Client: My target is an N-acetyltransferase from Actinomycetes, possibly just one domain of it, and my binder is a nanobody.

Target sequence: MAVEVSDVPEAKRYEARVDGASGVAGLAQYIRTAELVAFVHTEVSPDYEGRGVGSALVRTALDEARAAGLGVLPTCPFFAGWIARHPEYRDLVYRSRSKVSD

Starting nanobody: QVQLQESGGGLVQAGGSLTLSCAVSGLISSIKIIGWFRQAPGKEREFVAAIATSDGSTYYTDSVKGRFTISRDNAKNTVFLQMNSLKPEDTAVYYCAALTLTLSPETGGREADIYWGQGTQVTVSS

A model of the two together, with the target as the first chain:
């Protein structure tokens, strides 16, 4: 498979590149703490739709979070939907509830 | 529980500046990420800026980098968003948000929650 995903800590995101691409084909922006990583924004170029870019981003990011002992908070819809379809990754996800302050 | 109270919103001309404040109270030690999201009419709520509490690292969405600065005053439990060079596209309701991690009494595992303030309106006119 020609999709390469790398962590770019100085940009605080994962980046995906595809052979022959003239740049980043997709990205997953994160906030990383000592205990968790929150994925807050995901983009995949329409030009690379159907090439597995989004799945490669999520899989790599989640595999690295597991290796680092971090729980995951998938605040962006793309990560949340992907994880729902891949139950082998559900154990990484902290239970999350959206609450209004009172 | 965590309570969040935003202030500082208002009407400003393009090119102007505003500072948003978020007063934080409650179980502050549980907060791992604190920051700002915004929602413009007809759009999804989007991430703007945040601070990770463990090391003070800051995070910004691309469209605000170089114009917005997030900071906090731990002594006053207040988080600030300095917004400079404002554009009409920045018009939105801005929400302070705190992402917390606590031990769940029901499951014995760790749970993450997201607390939201009520929001403060920022309107940038041309």
């Amino acid at each position: 498979m020609a999709v390469e995903v790398s962590d770019v800590p100085e940009a605080k995101r994962y980046e995906a590149r595809v052979d022959g691409a003239s740049g980043v084909a997709g990205l997953a922006q994160y906030i990383r703490t000592a205990e968790l990583v929150a994925f807050v924004h995901t983009e995949v170029s329409p030009d690379y739709e159907g090439r597995g870019v989004g799945s490669a981003l999520v899989r790599t990011a989640l595999d690295e979070a597991r290796a680092a002992g971090l729980g995951v908070l998938p605040t962006c819809p793309f990560f949340a939907g992907w994880i729902a379809r891949h139950p082998e990754y559900r154990d990484l996800v902290y239970r999350s509830r959206s609450k209004v302050s009172d | 529980q965590v309570q969040l109270q935003e202030s500082g919103g208002g009407l400003v001309q393009a090119g102007g500046s505003l500072t948003l404040s978020c007063a934080v109270s409650g179980l502050i030690s549980s907060i791992k990420i604190i920051g700002w999201f915004r929602q413009a009419p007809g759009k999804e709520r989007e991430f703007v800026a945040a601070i990770a509490t463990s090391d003070g690292s800051t995070y910004y969405t691309d469209s605000v980098k170089g114009r917005f600065t997030i900071s906090r005053d731990n002594a006053k439990n207040t988080v600030f968003l300095q917004m400079n060079s404002l554009k009409p596209e920045d018009t939105a309701v801005y929400y302070c948000a705190a992402l917390t991690l606590t031990l769940s009494p029901e499951t014995g595992g760790r749970e993450a929650d997201i607390y939201w303030g009520q929001g403060t309106q920022v309107t940038v006119s041309s």

Where do they meet?

Consultant: On target strands and nearby loops, where hydrophobic Ile31, Val40, Leu73 and Tyr94 lie among charged residues such as Lys12 and Glu35. Numbering is sequential along each chain, with no antibody scheme. Every structure and binding outcome here is a computer prediction, not a measurement.

Client: Each step alters the binder, starting from the best design so far. Would Tyr59 to Asn, in CDR2, tighten or loosen the grip?

Consultant: Neither, the prediction suggests, so Tyr59 stays. Its ring rests against the target's Lys12, Tyr30 and Ile31. The smaller Asn gives up the Tyr30 packing but hydrogen-bonds to Gln29 and the backbone of Lys12 and Tyr30, perhaps an even trade.

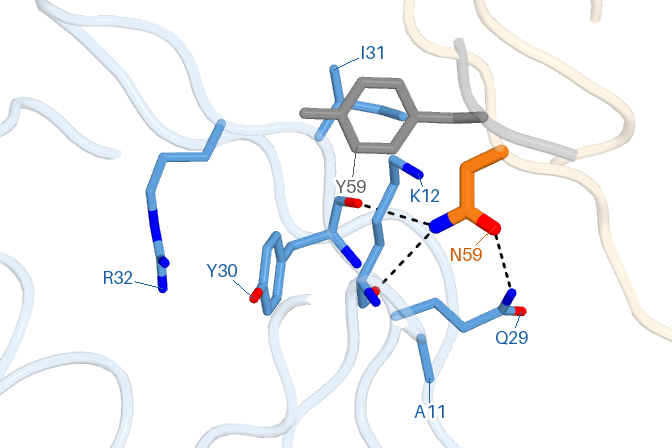
Tyr59 to Asn near target Lys12, Gln29, Tyr30 and Ile31, with the old side chain gray, the new one orange and target residues blue. Each close-up shows one of several predicted models, with close polar atoms joined by dashes; the description keeps to bonds found in a majority of the models.

Client: Does the binder lose or gain affinity with Tyr59 to Phe plus Arg110 to Asn in CDR3?

Consultant: It loses predicted affinity, and no reliable pose emerges. Phe lacks the tyrosine hydroxyl, and Asn is shorter than the Arg that lay against target Tyr94. Either could be responsible.

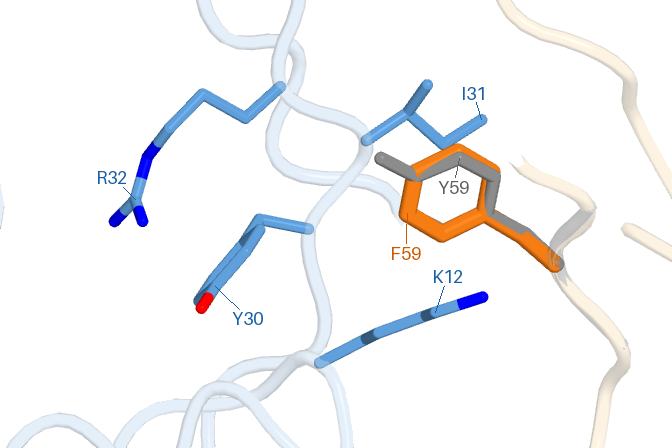
Tyr59 to Phe, overlaid on the earlier pose, beside target Lys12, Tyr30 and Ile31.

Client: Could Glu111 to Arg, in CDR3, give a tighter hold?

Consultant: No, a looser hold is predicted, with the binder's placement uncertain. Glu111 only grazes target Arg95, but reversing its charge may bring repulsion there.

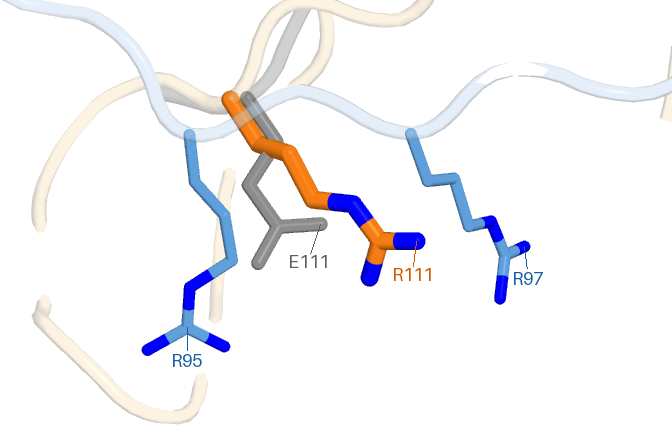
Glu111 to Arg near target Arg95 and Arg97.

Client: With Lys32 to Leu in CDR1, Ser54 to Val in CDR2, and Arg110 to Tyr and Ile114 to Gly in CDR3, would the complex be more or less stable?

Consultant: Much less stable in the model, with no dependable pose. Leu cannot keep Lys32's salt bridge to target Glu35, and Gly may loosen the backbone that bonded to target Arg97 and Lys99. Arg110's contact with target Tyr94 is also at stake, while Ser54 had no steady partner. The blame cannot be divided.

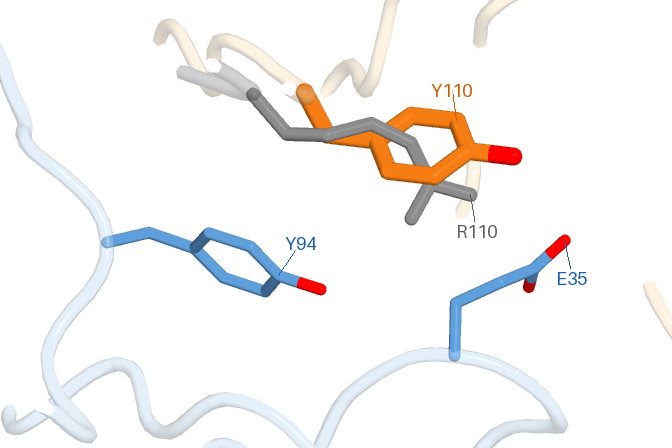
Arg110 to Tyr, overlaid on the earlier pose, near target Glu35 and Tyr94.

Client: Is binding worse or better with Gly109 to Arg, in CDR3?

Consultant: Better, as computed, so this becomes the best design so far. Neither residue touches the target steadily, leaving the gain unexplained by contacts. Added charge or a less flexible loop might help.

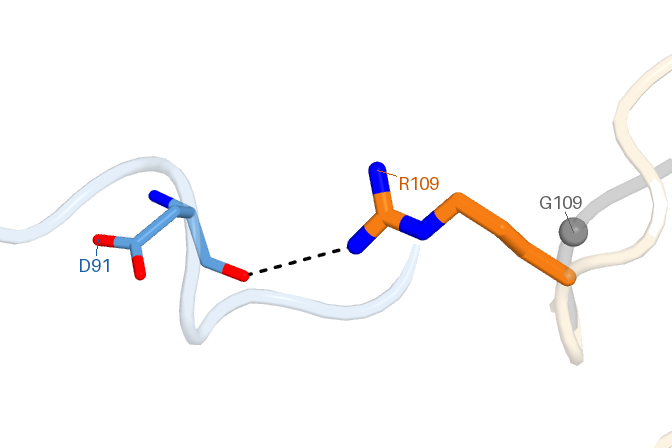
Gly109 to Arg, shown with target Asp91.

Client: Would Ile33 to Val, in CDR1, tighten or loosen the grip?

Consultant: Loosen it greatly, the model says. Ile33 nestles against target Ile31 and Thr33. With Val, one carbon smaller, the binder shifts and this position meets target Thr75 instead. Binder Ile114 and Tyr115 also lose their contacts with the target's tail. Ile33 seems to help seat the whole nanobody.

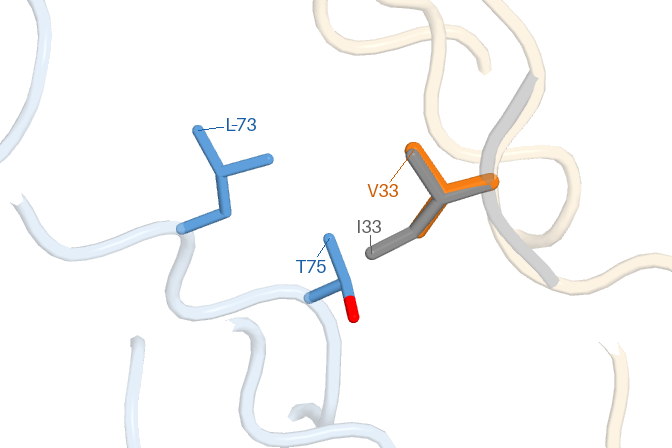
Ile33 to Val near target Leu73 and Thr75, with the old binder overlaid on the new pose.

Client: Is affinity lost or gained with Leu99 to Met and Arg110 to Lys, both in CDR3?

Consultant: Gained, in the prediction, and both are carried forward. Met keeps Leu's contact with target Leu73 and also reaches Ala38, plausibly because its flexible chain suits that hydrophobic surface. Lys stays positive but only brushes target Glu35 and Tyr94. Some contacts disappear, including binder Asp62's salt bridge to target Arg13, and neither replacement can take sole credit.

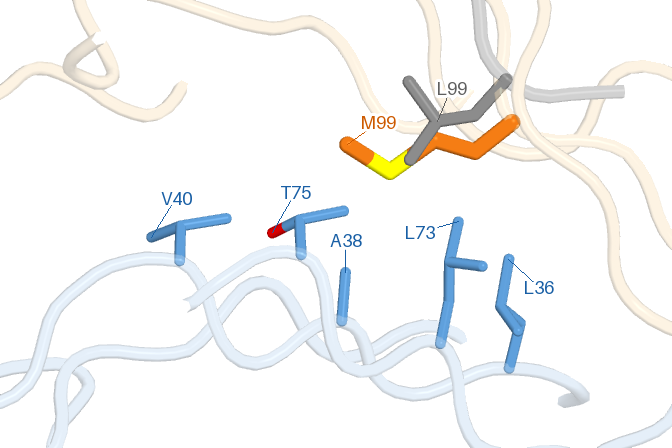
Leu99 to Met among target Leu36, Ala38, Val40 and Leu73.

Client: Could Ala52 to Val in CDR2, with Asp113 to Tyr in CDR3, give a tighter hold?

Consultant: No, a far looser hold is expected, and the pose is unresolved. Ala52 was just touching target Thr33, and Asp113 sat lightly against target Leu73 and Tyr94 through Ser96. Both replacements add bulk, and one removes a charge beside target Arg95, but the cause is uncertain.

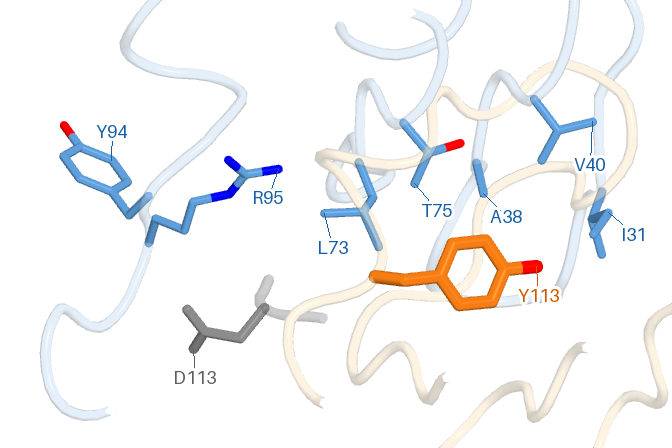
Asp113 to Tyr, overlaid on the earlier pose, near target Leu73, Tyr94 and Arg95.

Client: If Lys110 to Asp went in, would the complex be more or less stable?

Consultant: Far less stable, by prediction. Asp still skims target Tyr94 but loses the light contact with Glu35. Putting a negative charge near that acidic residue probably hurts more than such faint contacts suggest.

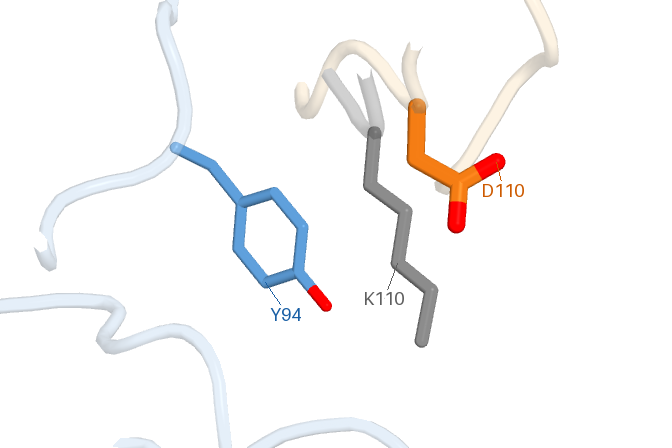
Lys110 to Asp near target Tyr94, with the old binder overlaid on the new pose.

Client: Is binding worse or better with Ile33 to Leu, Arg109 to Tyr and Glu111 to Pro?

Consultant: Much worse in the model, which settles on no trustworthy pose. Leu branches differently from the Ile fitted against target Ile31 and Thr33. Pro constrains the loop where Glu111 now lies against target Tyr94, and Tyr removes the helpful Arg109. Any of these could contribute.

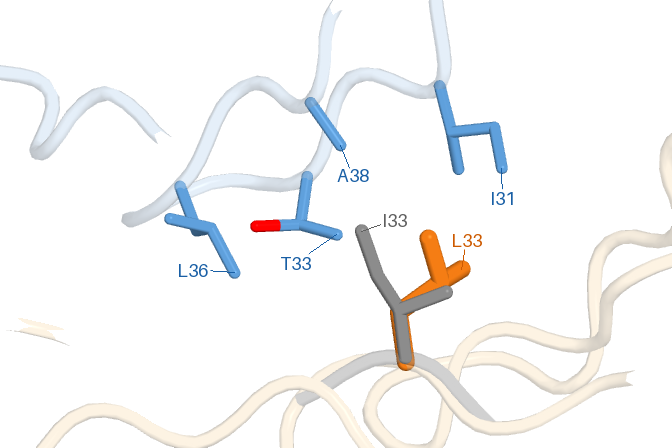
Ile33 to Leu, overlaid on the earlier pose, near target Ile31, Thr33 and Leu36.

Client: Would Ser57 to Asp in CDR2, with Thr102 to Arg and Glu106 to Arg in CDR3, tighten or loosen the grip?

Consultant: Tighten it, as modelled, and all three are kept. None of the old residues had a steady target contact. Asp57 now forms a salt bridge with target Lys12, while the arginines find no lasting partner. That bridge is the visible explanation, though it is never tested alone.

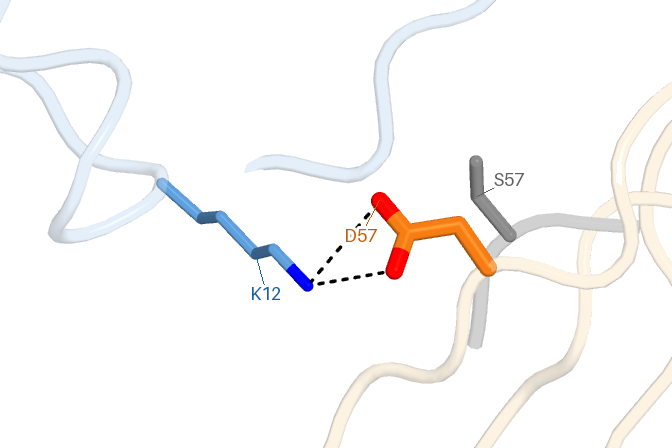
Ser57 to Asp beside target Lys12.

Client: Does Ala112 to Tyr, in CDR3, lose or gain affinity?

Consultant: It loses predicted affinity. Ala sits against target Leu73. Tyr trades that for Leu36, Gly71 and Tyr94, with a hydrogen bond to Gly71's backbone. The wider contact doesn't pay, perhaps because the rigid ring fits awkwardly.

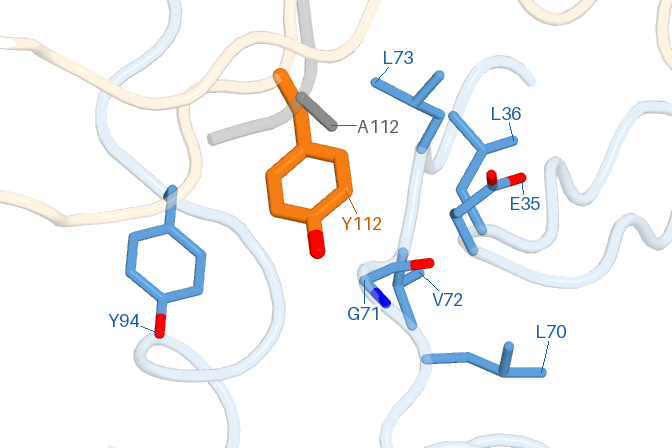
Ala112 to Tyr among target Leu36, Gly71, Leu73 and Tyr94.

Client: Could Lys110 to Phe give a tighter hold?

Consultant: No, the computed hold is looser. In the best design so far, Lys110 hydrogen-bonds to the backbone of target Gly69. Phe cannot do that and merely grazes target Tyr94, while binder Tyr60 loses its bond to target Gln29. A positive, hydrogen-bonding tip seems preferable here.

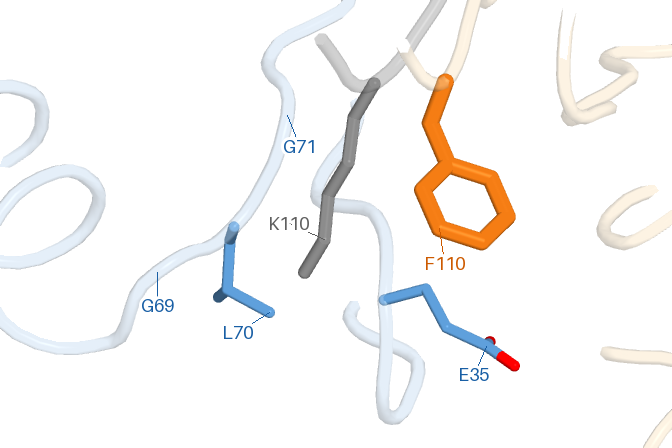
Lys110 to Phe near target Glu35 and Gly69.

Client: With Ile34 to Val in CDR1, Ala52 to Thr in CDR2, and Ser104 to Asn and Ala112 to Met in CDR3, would the complex be more or less stable?

Consultant: More stable, the model predicts, so all four go forward. Met112 keeps target Leu73 and adds Leu36, Gly71, Val72, Val93 and Tyr94, with a backbone-to-backbone hydrogen bond to Tyr94. Thr52 presses on target Thr33, which Ala hardly reached. Binder positions 34 and 104 make no steady target contact before or after. Met's pliable chain looks important, but the gain belongs to the group.

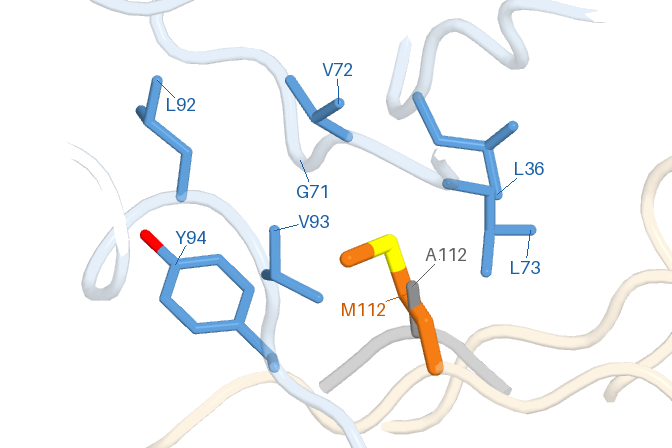
Ala112 to Met among target Leu36, Val72, Leu73, Val93 and Tyr94.

Client: Is binding worse or better with Tyr59 to Leu and Arg109 to Phe?

Consultant: About unchanged in the prediction, so neither is adopted. Leu still covers target Lys12, Tyr30 and Ile31, but lacks the hydrogen bond Tyr now makes to target Arg32's backbone. Position 109 still has no steady partner, so its positive charge may not be essential.

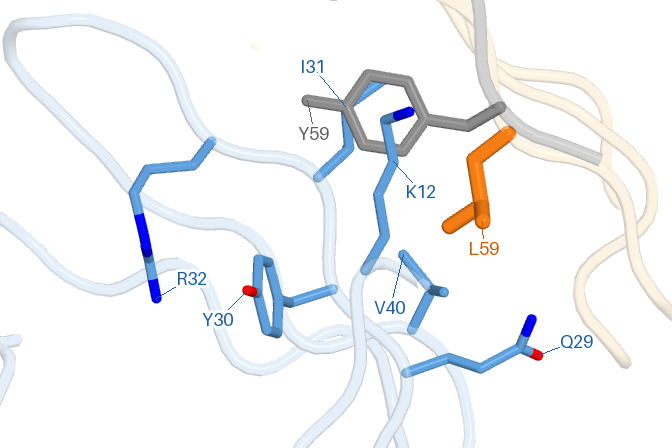
Tyr59 to Leu beside target Lys12, Tyr30, Ile31 and Arg32.

Client: Would Met112 to Trp tighten or loosen the grip?

Consultant: Loosen it, by prediction, so Met stays. Trp gives up target Leu36, Gly71 and Val72 for Pro74 and Arg95, and bonds to the backbone of Tyr94 and Ser96. Like Tyr, it may be too rigid to follow this surface.

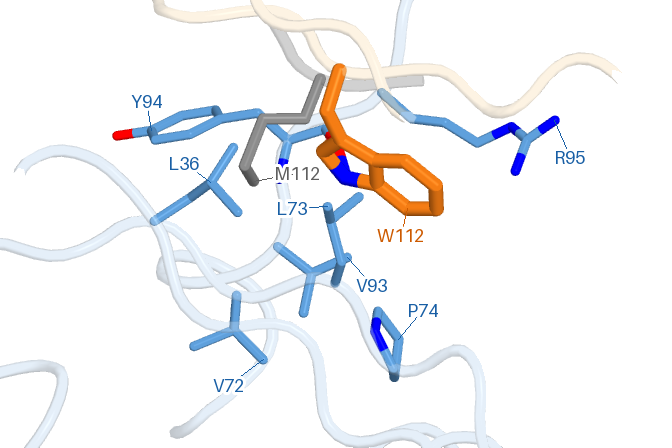
Met112 to Trp among target Leu73, Pro74, Tyr94 and Arg95.

Client: Which design is best overall?

Consultant: The one that gains Met112. It carries Val34, Thr52, Asp57, Met99, Arg102, Asn104, Arg106, Arg109, Lys110 and Met112, and is predicted to bind far better than the start, with a confidently modelled interface.

Final sequence: QVQLQESGGGLVQAGGSLTLSCAVSGLISSIKIVGWFRQAPGKEREFVAAITTSDGDTYYTDSVKGRFTISRDNAKNTVFLQMNSLKPEDTAVYYCAAMTLRLNPRTGRKEMDIYWGQGTQVTVSS

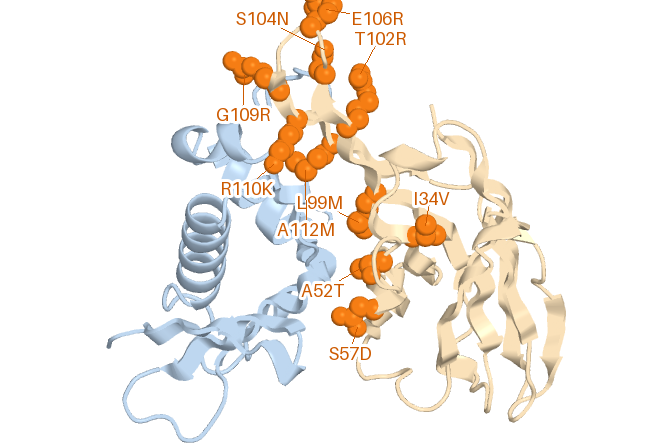
The final complex, with the target pale blue, the binder pale orange and side chains that differ from the start as orange spheres.

Client: So what does this target want from a binder?

Consultant: The predictions favor well-fitted hydrophobic side chains. Binder Ile33 and framework Phe47 cover the area around target Ile31, while flexible methionines at 99 and 112 meet target Leu73 and its neighbors. Thr52 fits against target Thr33. Binder position 59 is more forgiving, accepting Tyr, Asn or, in one combination, Leu.

Around that packing, they favor matched charges: binder Lys32 against target Glu35, Asp57 against target Lys12, and a positive residue at 110 near target Tyr94. Arg at 109 helps for reasons the contacts don't show. Avoid shrinking binder Ile33, putting Asp or Phe at 110, putting Arg at 111, or filling 112 with a large aromatic ring, however many new contacts it offers.